Student: A tryptophan on a helix stands out at this site on a cytoplasmic protein from Gammaproteobacteria. Here is the target: MNYDEITKITAERISDYMTEAVNTDSIAVAEMFHNAAWGVRTLWFELVTKIDIDIHKKNRYASYNLRRKNCG

The starting antibody Fv is: VH: QVQLQESGPGLVKPSETLSLTCAVSGYSISGNNYWGWIRQPPGKGLEWIGSIYPGGITYYNPSLKSRVTISVDTSKNQFSLKLSSVTAADTAVYYCAGLQFTRYILPNWGQGTLVTVSS VL: QSVLTQPPSVSAAPGQKVTISCSGSSSNIGKRDVSWYQQLPGTAPKLLIYDNNKRPSGIPDRFSGSKSGTSATLGITGLQTGDEADYYCGTRGSKGSVVFGGGTKLEIK

Backbone model:
């Protein structure tokens, strides 16, 4: 699985969790989904920096571009 | 102690892009928190512009969404605002702030920077 | 137009009590917690009250908050000239947004 595939899957999972986080009225459920999204982002960052992926070759702003330019 | 400091040009010409940067110290911008921009036209109230969450997820005020980009540079521990196609109506004091992720409260604000849109 | 409605101004004498209202709807204040911010002249806003009625460290207990139905109230007792400021209510909006009231100027006569 390459950088682009890992980043795409990660972005989709973060997006799914953040949809739950911002739409719930429950503080506890919002906290759970924020923590889940943040954990997924943190794992992605660790994977791309430790498995010898050329960050500047794939994207100069690897940690910044985990979200990939927002389609909004 | 989380501290935020805005920087950028204080004068922008109409139709150009307003660009500001917020330097964050005392806390990692990759921490589990939102980072936001709020503005206040002279003599008027506070207006939330937008926020960004780790992973690059952004939320924008619908009235500004077509003109706003918020982004993060984790290597510099900074986040930024770009507001395109400005007019005199965009003249305001611009604040950056930390936004607590579950309650959406703003316990930490920058000092604010006045941006004037004028020819 | 502010989604949350506050009176434009209130005034009172030193030592007196004042309340500032914040009216919202069932889609915001009716189901979400309210925060309050104090903005002294020429300064950035400062968090004054969160979770409807809680004070951050360093905020004196003469500042109080409450919420009932779709409205919230900031109470200030023992008014001091240094309390002259703009006060904003705020709450969580839809789809990750933040909503502020229009602000209330407190004048100390």
């Amino acid at each position: 699985m390459n950088y682009d595939e890992i980043t795409k899957i990660t972005a989709e999972r973060i997006s799914d969790y953040m949809t739950e986080a911002v739409n719930t009225d429950s503080i506890a459920v919002a906290e759970m989904f924020h923590n889940a999204a943040w954990g997924v982002r943190t794992l992605w960052f660790e994977l791309v920096t430790k498995i010898d992926i050329d960050i500047h070759k794939k994207n100069r702003y690897a940690s910044y571009n985990l979200r990939r330019k927002n389609c909004g | 102690q989380v501290q935020l400091q805005e920087s950028g040009p204080g004068l922008v010409k109409p139709s150009e892009t307003l660009s500001l940067t917020c330097a964050v110290s005392g806390y990692s911008i990759s921490g589990n928190n939102y980072w936001g921009w709020i503005r206040q036209p002279p003599g008027k109230g506070l207006e939330w512009i937008g926020s960004i969450y780790p992973g690059g997820i952004t939320y924008y005020n619908p009235s500004l969404k077509s003109r706003v980009t918020i982004s993060v540079d984790t290597s510099k521990n900074q986040f930024s605002l770009k507001l395109s196609s400005v007019t005199a109506a965009d003249t305001a004091v611009y604040y950056c702030a930390g936004l607590q992720f579950t309650r959406y409260i703003l316990p930490n604000w920058g000092q604010g920077t006045l941006v004037t849109v004028s020819s | 137009q502010s989604v949350l409605t506050q009176p434009p101004s209130v005034s009172a004498a030193p030592g007196q009590k004042v309340t500032i209202s914040c009216s919202g709807s069932s889609s915001n204040i009716g189901k979400r917690d309210v925060s309050w911010y104090q903005q002294l002249p020429g300064t950035a806003p400062k968090l004054l009250i969160y979770d409807n009625n809680k004070r951050p460290s360093g905020i004196p207990d003469r500042f109080s908050g409450s919420k009932s139905g779709t409205s919230a109230t900031l109470g200030i007792t023992g008014l001091q000239t240094g309390d002259e400021a703009d006060y904003y209510c705020g709450t969580r909006g839809s789809k990750g947004s933040v909503v502020f009231g229009g602000g209330t100027k407190l004048e100390i006569k």

Tutor: All structures and outcomes here are computed, not measured. Numbering runs sequentially along each chain. Binder residues are marked heavy or light, and unmarked ones, like that tryptophan, W38, are the target's. The template is the best design so far.

Student: What does heavy S30->G/P54->L do?

Tutor: It is expected to hurt. In CDR-H2, leucine reaches beyond proline's W38 contact to I14 and R41. In CDR-H1, glycine gives up hydrogen bonds to W38 and R41, and the pose shifts.

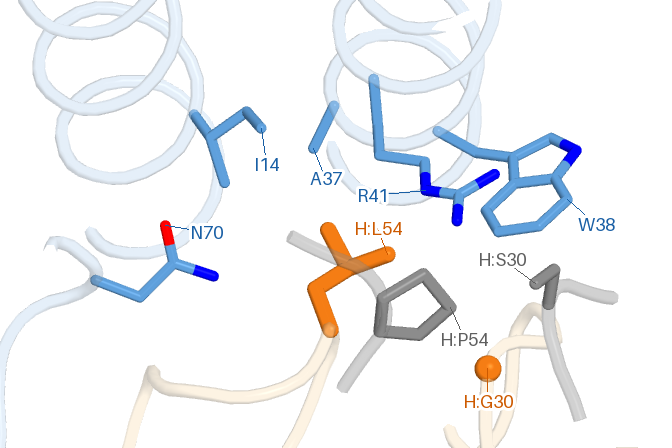
Heavy S30->G/P54->L near I14, W38 and R41, with old side chains gray, new ones orange and target residues blue. In every panel, a dashed line is a polar contact in that particular model; some don't hold up in repeat predictions, and the text doesn't count them.

Student: And heavy Y34->F/G56->E?

Tutor: Predicted affinity is lower. Phenylalanine lacks the hydroxyl with which heavy Y34 can hydrogen-bond to H34, while glutamate adds charge at a position without steady contact. No reliable pose emerges to show which matters.

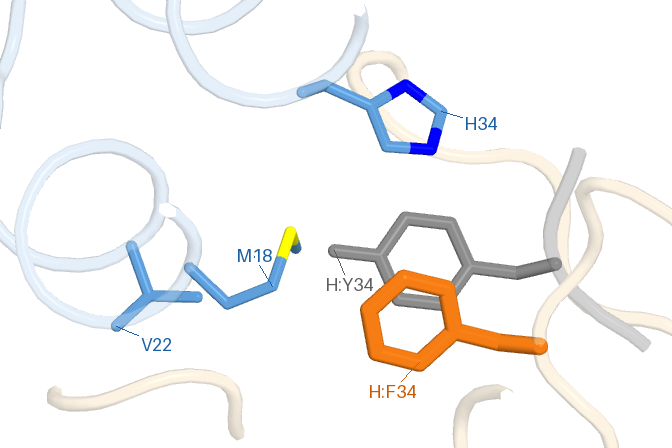
Heavy Y34->F with M18, V22 and H34.

Student: How about heavy G56->E/Y59->F?

Tutor: This design underperforms badly in silico. Heavy Y59 lies against M18 and V22, which phenylalanine could plausibly do too. Suspicion falls on the recurring glutamate, but the pose is uncertain.

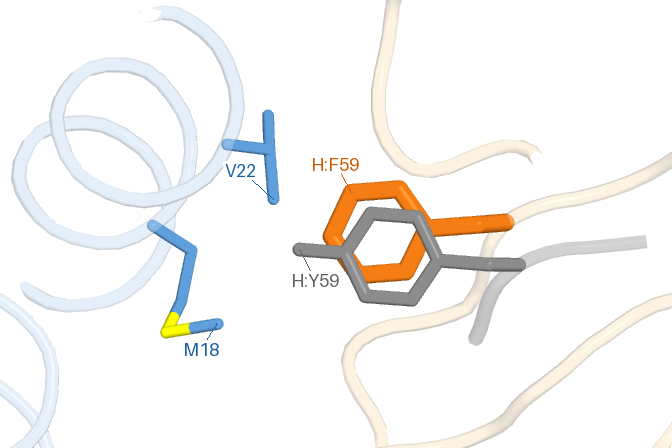
Heavy Y59->F beside M18 and V22.

Student: What about heavy Y59->K/F101->H?

Tutor: Predicted affinity is much lower, with no dependable pose. Lysine brings charge to the M18 and V22 patch, and histidine replaces the CDR-H3 ring resting on E31 and H34. Both may weaken nonpolar packing.

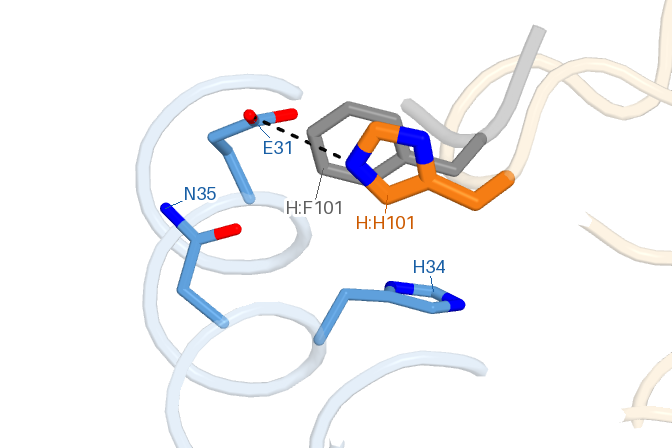
Heavy F101->H near E31, H34 and N35.

Student: And heavy Y53->L/G55->E?

Tutor: The pair is expected to hurt considerably. Leucine cannot reproduce the tyrosine's combination of packing on M18 and H34 and bonding to the H34 backbone. Glutamate might also crowd a spot near I14 and R41, though the placement is unresolved.

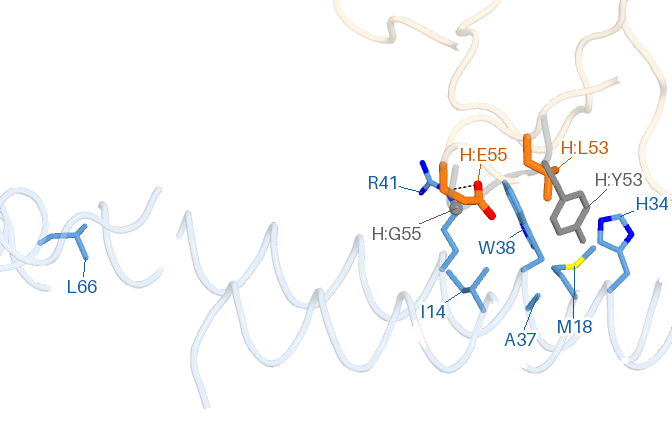
Heavy Y53->L/G55->E near I14, M18, H34 and R41.

Student: What happens with threonines, heavy S30->T/Y59->T?

Tutor: They underperform in silico. The pose moves, and heavy T30 meets C71 instead of bonding to W38 and R41. Heavy T59 leaves M18 and only grazes V22, while heavy Y34 loses H34.

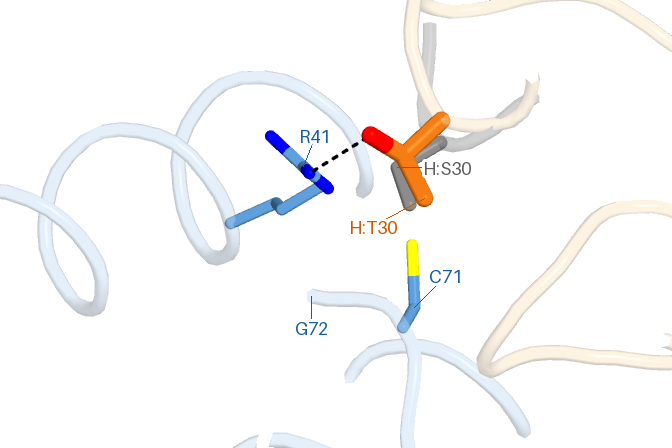
Heavy S30->T near R41 and C71, with the old binder overlaid on the new pose.

Student: And heavy I57->Y/T102->I?

Tutor: Predicted affinity is lower. Tyrosine keeps isoleucine's contacts with I14 and M18, and heavy I102 adds I27 alongside E31. However, hydrogen bonds from heavy S30 to R41 and light R92 to V22 disappear, perhaps outweighing the added packing.

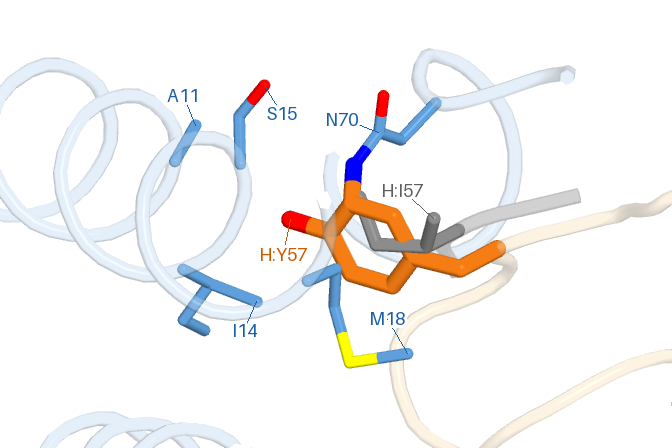
Heavy I57->Y beside I14, S15 and M18.

Student: How does heavy G56->E/F101->D fare?

Tutor: It is expected to hurt a great deal. Aspartate replaces the ring beside E31 and could repel that glutamate. Without a trustworthy pose, and with heavy G56->E also present, that remains an inference.

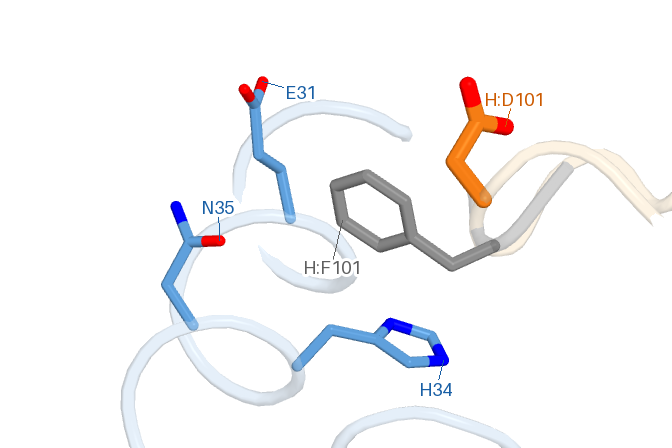
Heavy F101->D near E31 and H34, overlaid on the earlier pose.

Student: What about heavy P54->L/T102->R?

Tutor: This design outperforms the template in silico and replaces it. Leucine extends proline's W38 contact to I14, A37 and R41. Arginine forms a salt bridge with E31, which threonine only rested against. Heavy S30 loses its hydrogen bonds anyway. Since the same leucine underperformed with another partner, the charge pairing may matter, but neither mutation is isolated.

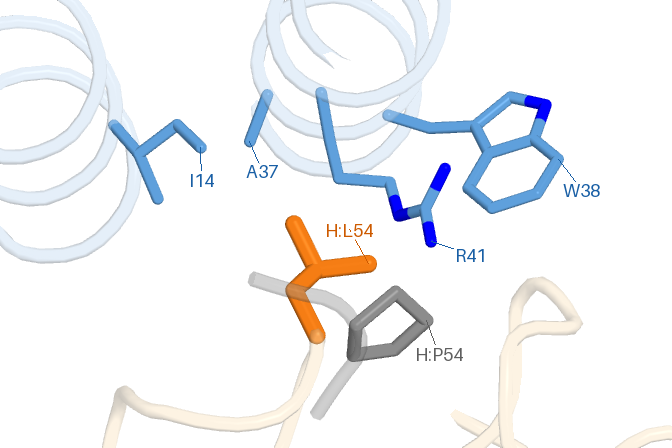
Heavy P54->L among I14, A37, W38 and R41.

Student: And heavy G31->I/N32->V?

Tutor: Predicted affinity drops sharply, and the model cannot place the binder confidently. Heavy N32 lies against W38, and heavy G31 just brushes it. Two beta-branched side chains may strain or crowd this part of CDR-H1.

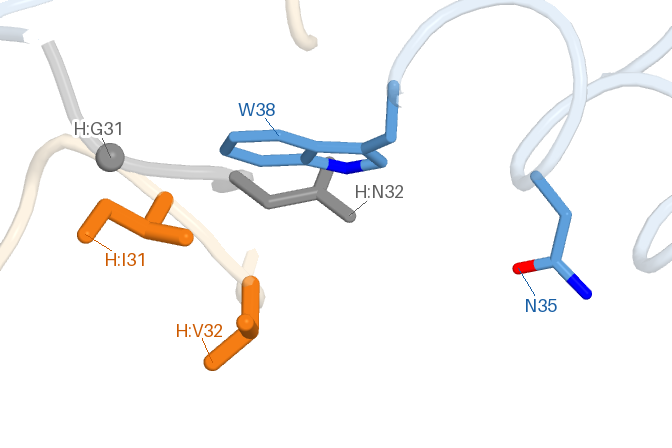
Heavy G31->I/N32->V near N35 and W38.

Student: What does heavy S30->G/Y59->V do?

Tutor: It is expected to help, and both mutations join the template. Heavy position 30 is already marginal, so glycine sacrifices little this time, and valine keeps tyrosine's V22 contact. The pose shifts: heavy Y34 gains a hydrogen bond to W38, heavy L54 reaches M18, and heavy Y53 trades H34 for V22. That reseating may explain the gain.

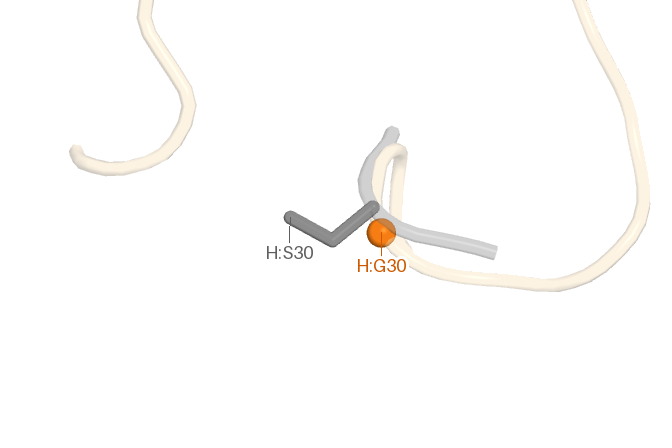
Heavy S30->G, with the old binder overlaid on the new pose and no target residue close enough to draw.

Student: And light R92->Q/K95->Q, in CDR-L3?

Tutor: Predicted affinity is far lower. Light R92 hydrogen-bonds to the backbone of A21 and V22, whereas the shorter glutamine makes no steady contact. Light position 95 only skims V22 and N23 either way, so losing arginine is the likelier cause.

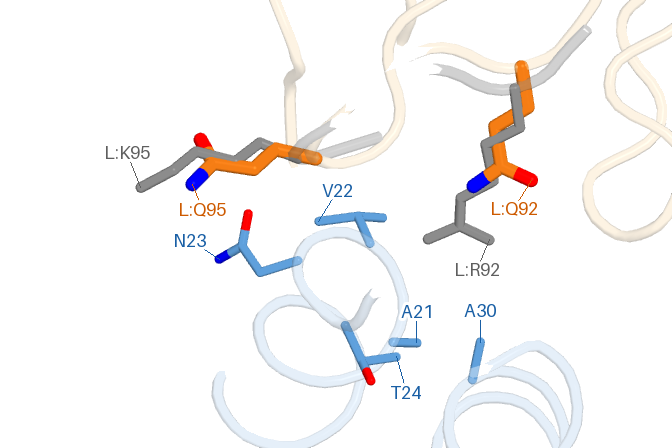
Light R92->Q/K95->Q near A21, V22 and N23.

Student: How about heavy N32->R/Y34->W?

Tutor: That underperforms markedly in silico. Arginine still lies against W38 but hydrogen-bonds to N35 instead. Tryptophan packs against M18 and V22, giving up tyrosine's bonds to H34 and W38. The new packing apparently cannot replace those polar links.

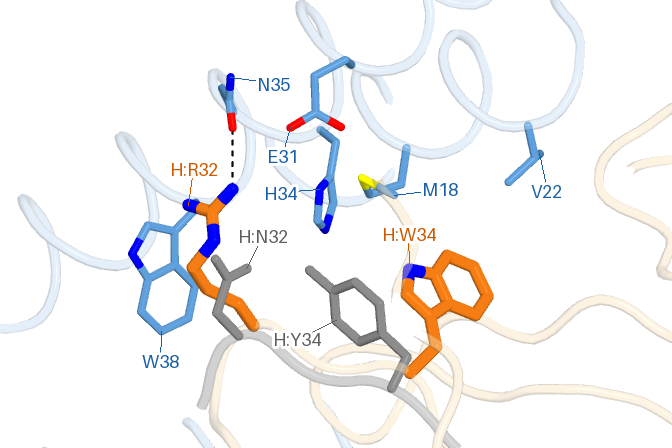
Heavy N32->R/Y34->W near M18, V22, H34 and W38, with the old binder overlaid on the new pose.

Student: And heavy F101->V/light R92->W?

Tutor: These are expected to hurt severely. Valine probably cannot span A21, A30 and H34 as the ring now does, and tryptophan lacks arginine's several donors for backbone bonding. No convincing pose is available to check either explanation.

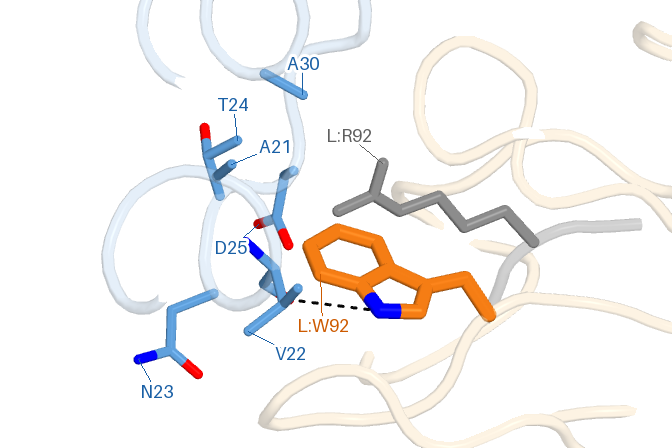
Light R92->W near A21, V22 and T24.

Student: What about heavy L54->G/light K95->R?

Tutor: Predicted affinity falls steeply. Leucine contacts I14, M18, A37, W38 and R41, while glycine scarcely reaches the first two, and neighboring contacts vanish too. The light mutation stays peripheral, so the lost leucine probably dominates.

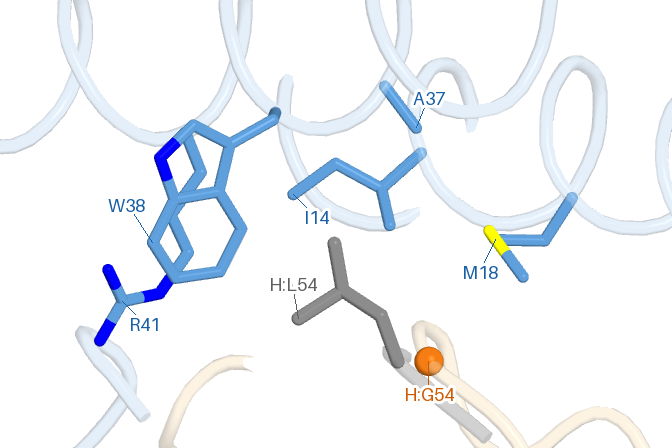
Heavy L54->G with I14, M18, A37, W38 and R41.

Student: And heavy G31->R/I57->Q?

Tutor: This design strongly underperforms in silico. Arginine, like glycine, hardly meets W38, and glutamine keeps M18 but loses isoleucine's S15 contact. As the pose shifts, light R32 loses I27 and its bond to the D25 backbone. These changes only partly explain so large a drop.

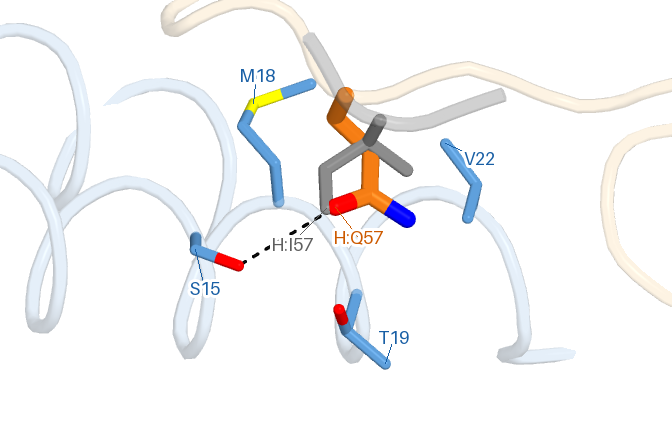
Heavy I57->Q near S15, M18 and V22.

Student: Which design is best overall?

Tutor: The one carrying heavy S30->G/P54->L/Y59->V/T102->R, with a confident modelled interface and much higher predicted affinity than the start: VH: QVQLQESGPGLVKPSETLSLTCAVSGYSIGGNNYWGWIRQPPGKGLEWIGSIYLGGITVYNPSLKSRVTISVDTSKNQFSLKLSSVTAADTAVYYCAGLQFRRYILPNWGQGTLVTVSS VL: QSVLTQPPSVSAAPGQKVTISCSGSSSNIGKRDVSWYQQLPGTAPKLLIYDNNKRPSGIPDRFSGSKSGTSATLGITGLQTGDEADYYCGTRGSKGSVVFGGGTKLEIK

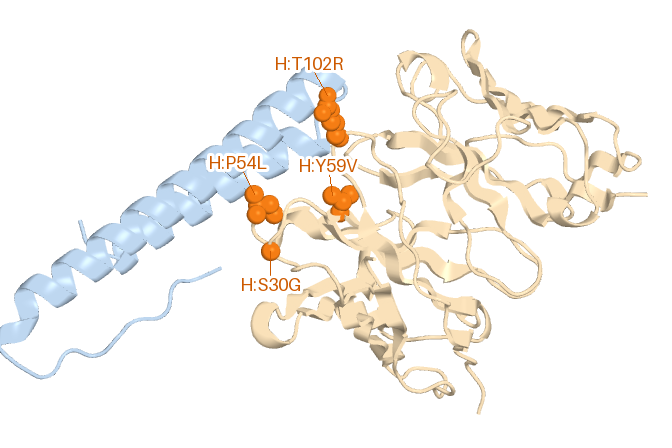
The final complex, target pale blue and binder pale orange, with side chains changed from the start as orange spheres.

Student: So what does this target want?

Tutor: The predictions favor hydrophobic cover over I14, M18, V22 and W38, from heavy L54, I57, V59 and the Y53 ring, with heavy F101 against A21, A30 and H34. They favor hydrogen bonds from heavy N32 to W38 and from heavy Y34 to H34 and W38. Arginines suit the acidic residues and exposed backbone: heavy R102 at E31, light R32 at D25, and light R92 at A21 and V22.

They disfavor designs that strip heavy L54, replace heavy F101 or light R92, enlarge heavy G31, or put glutamate at heavy 55 or 56. Every mutation comes with a partner, however, so these preferences for single positions are inferences.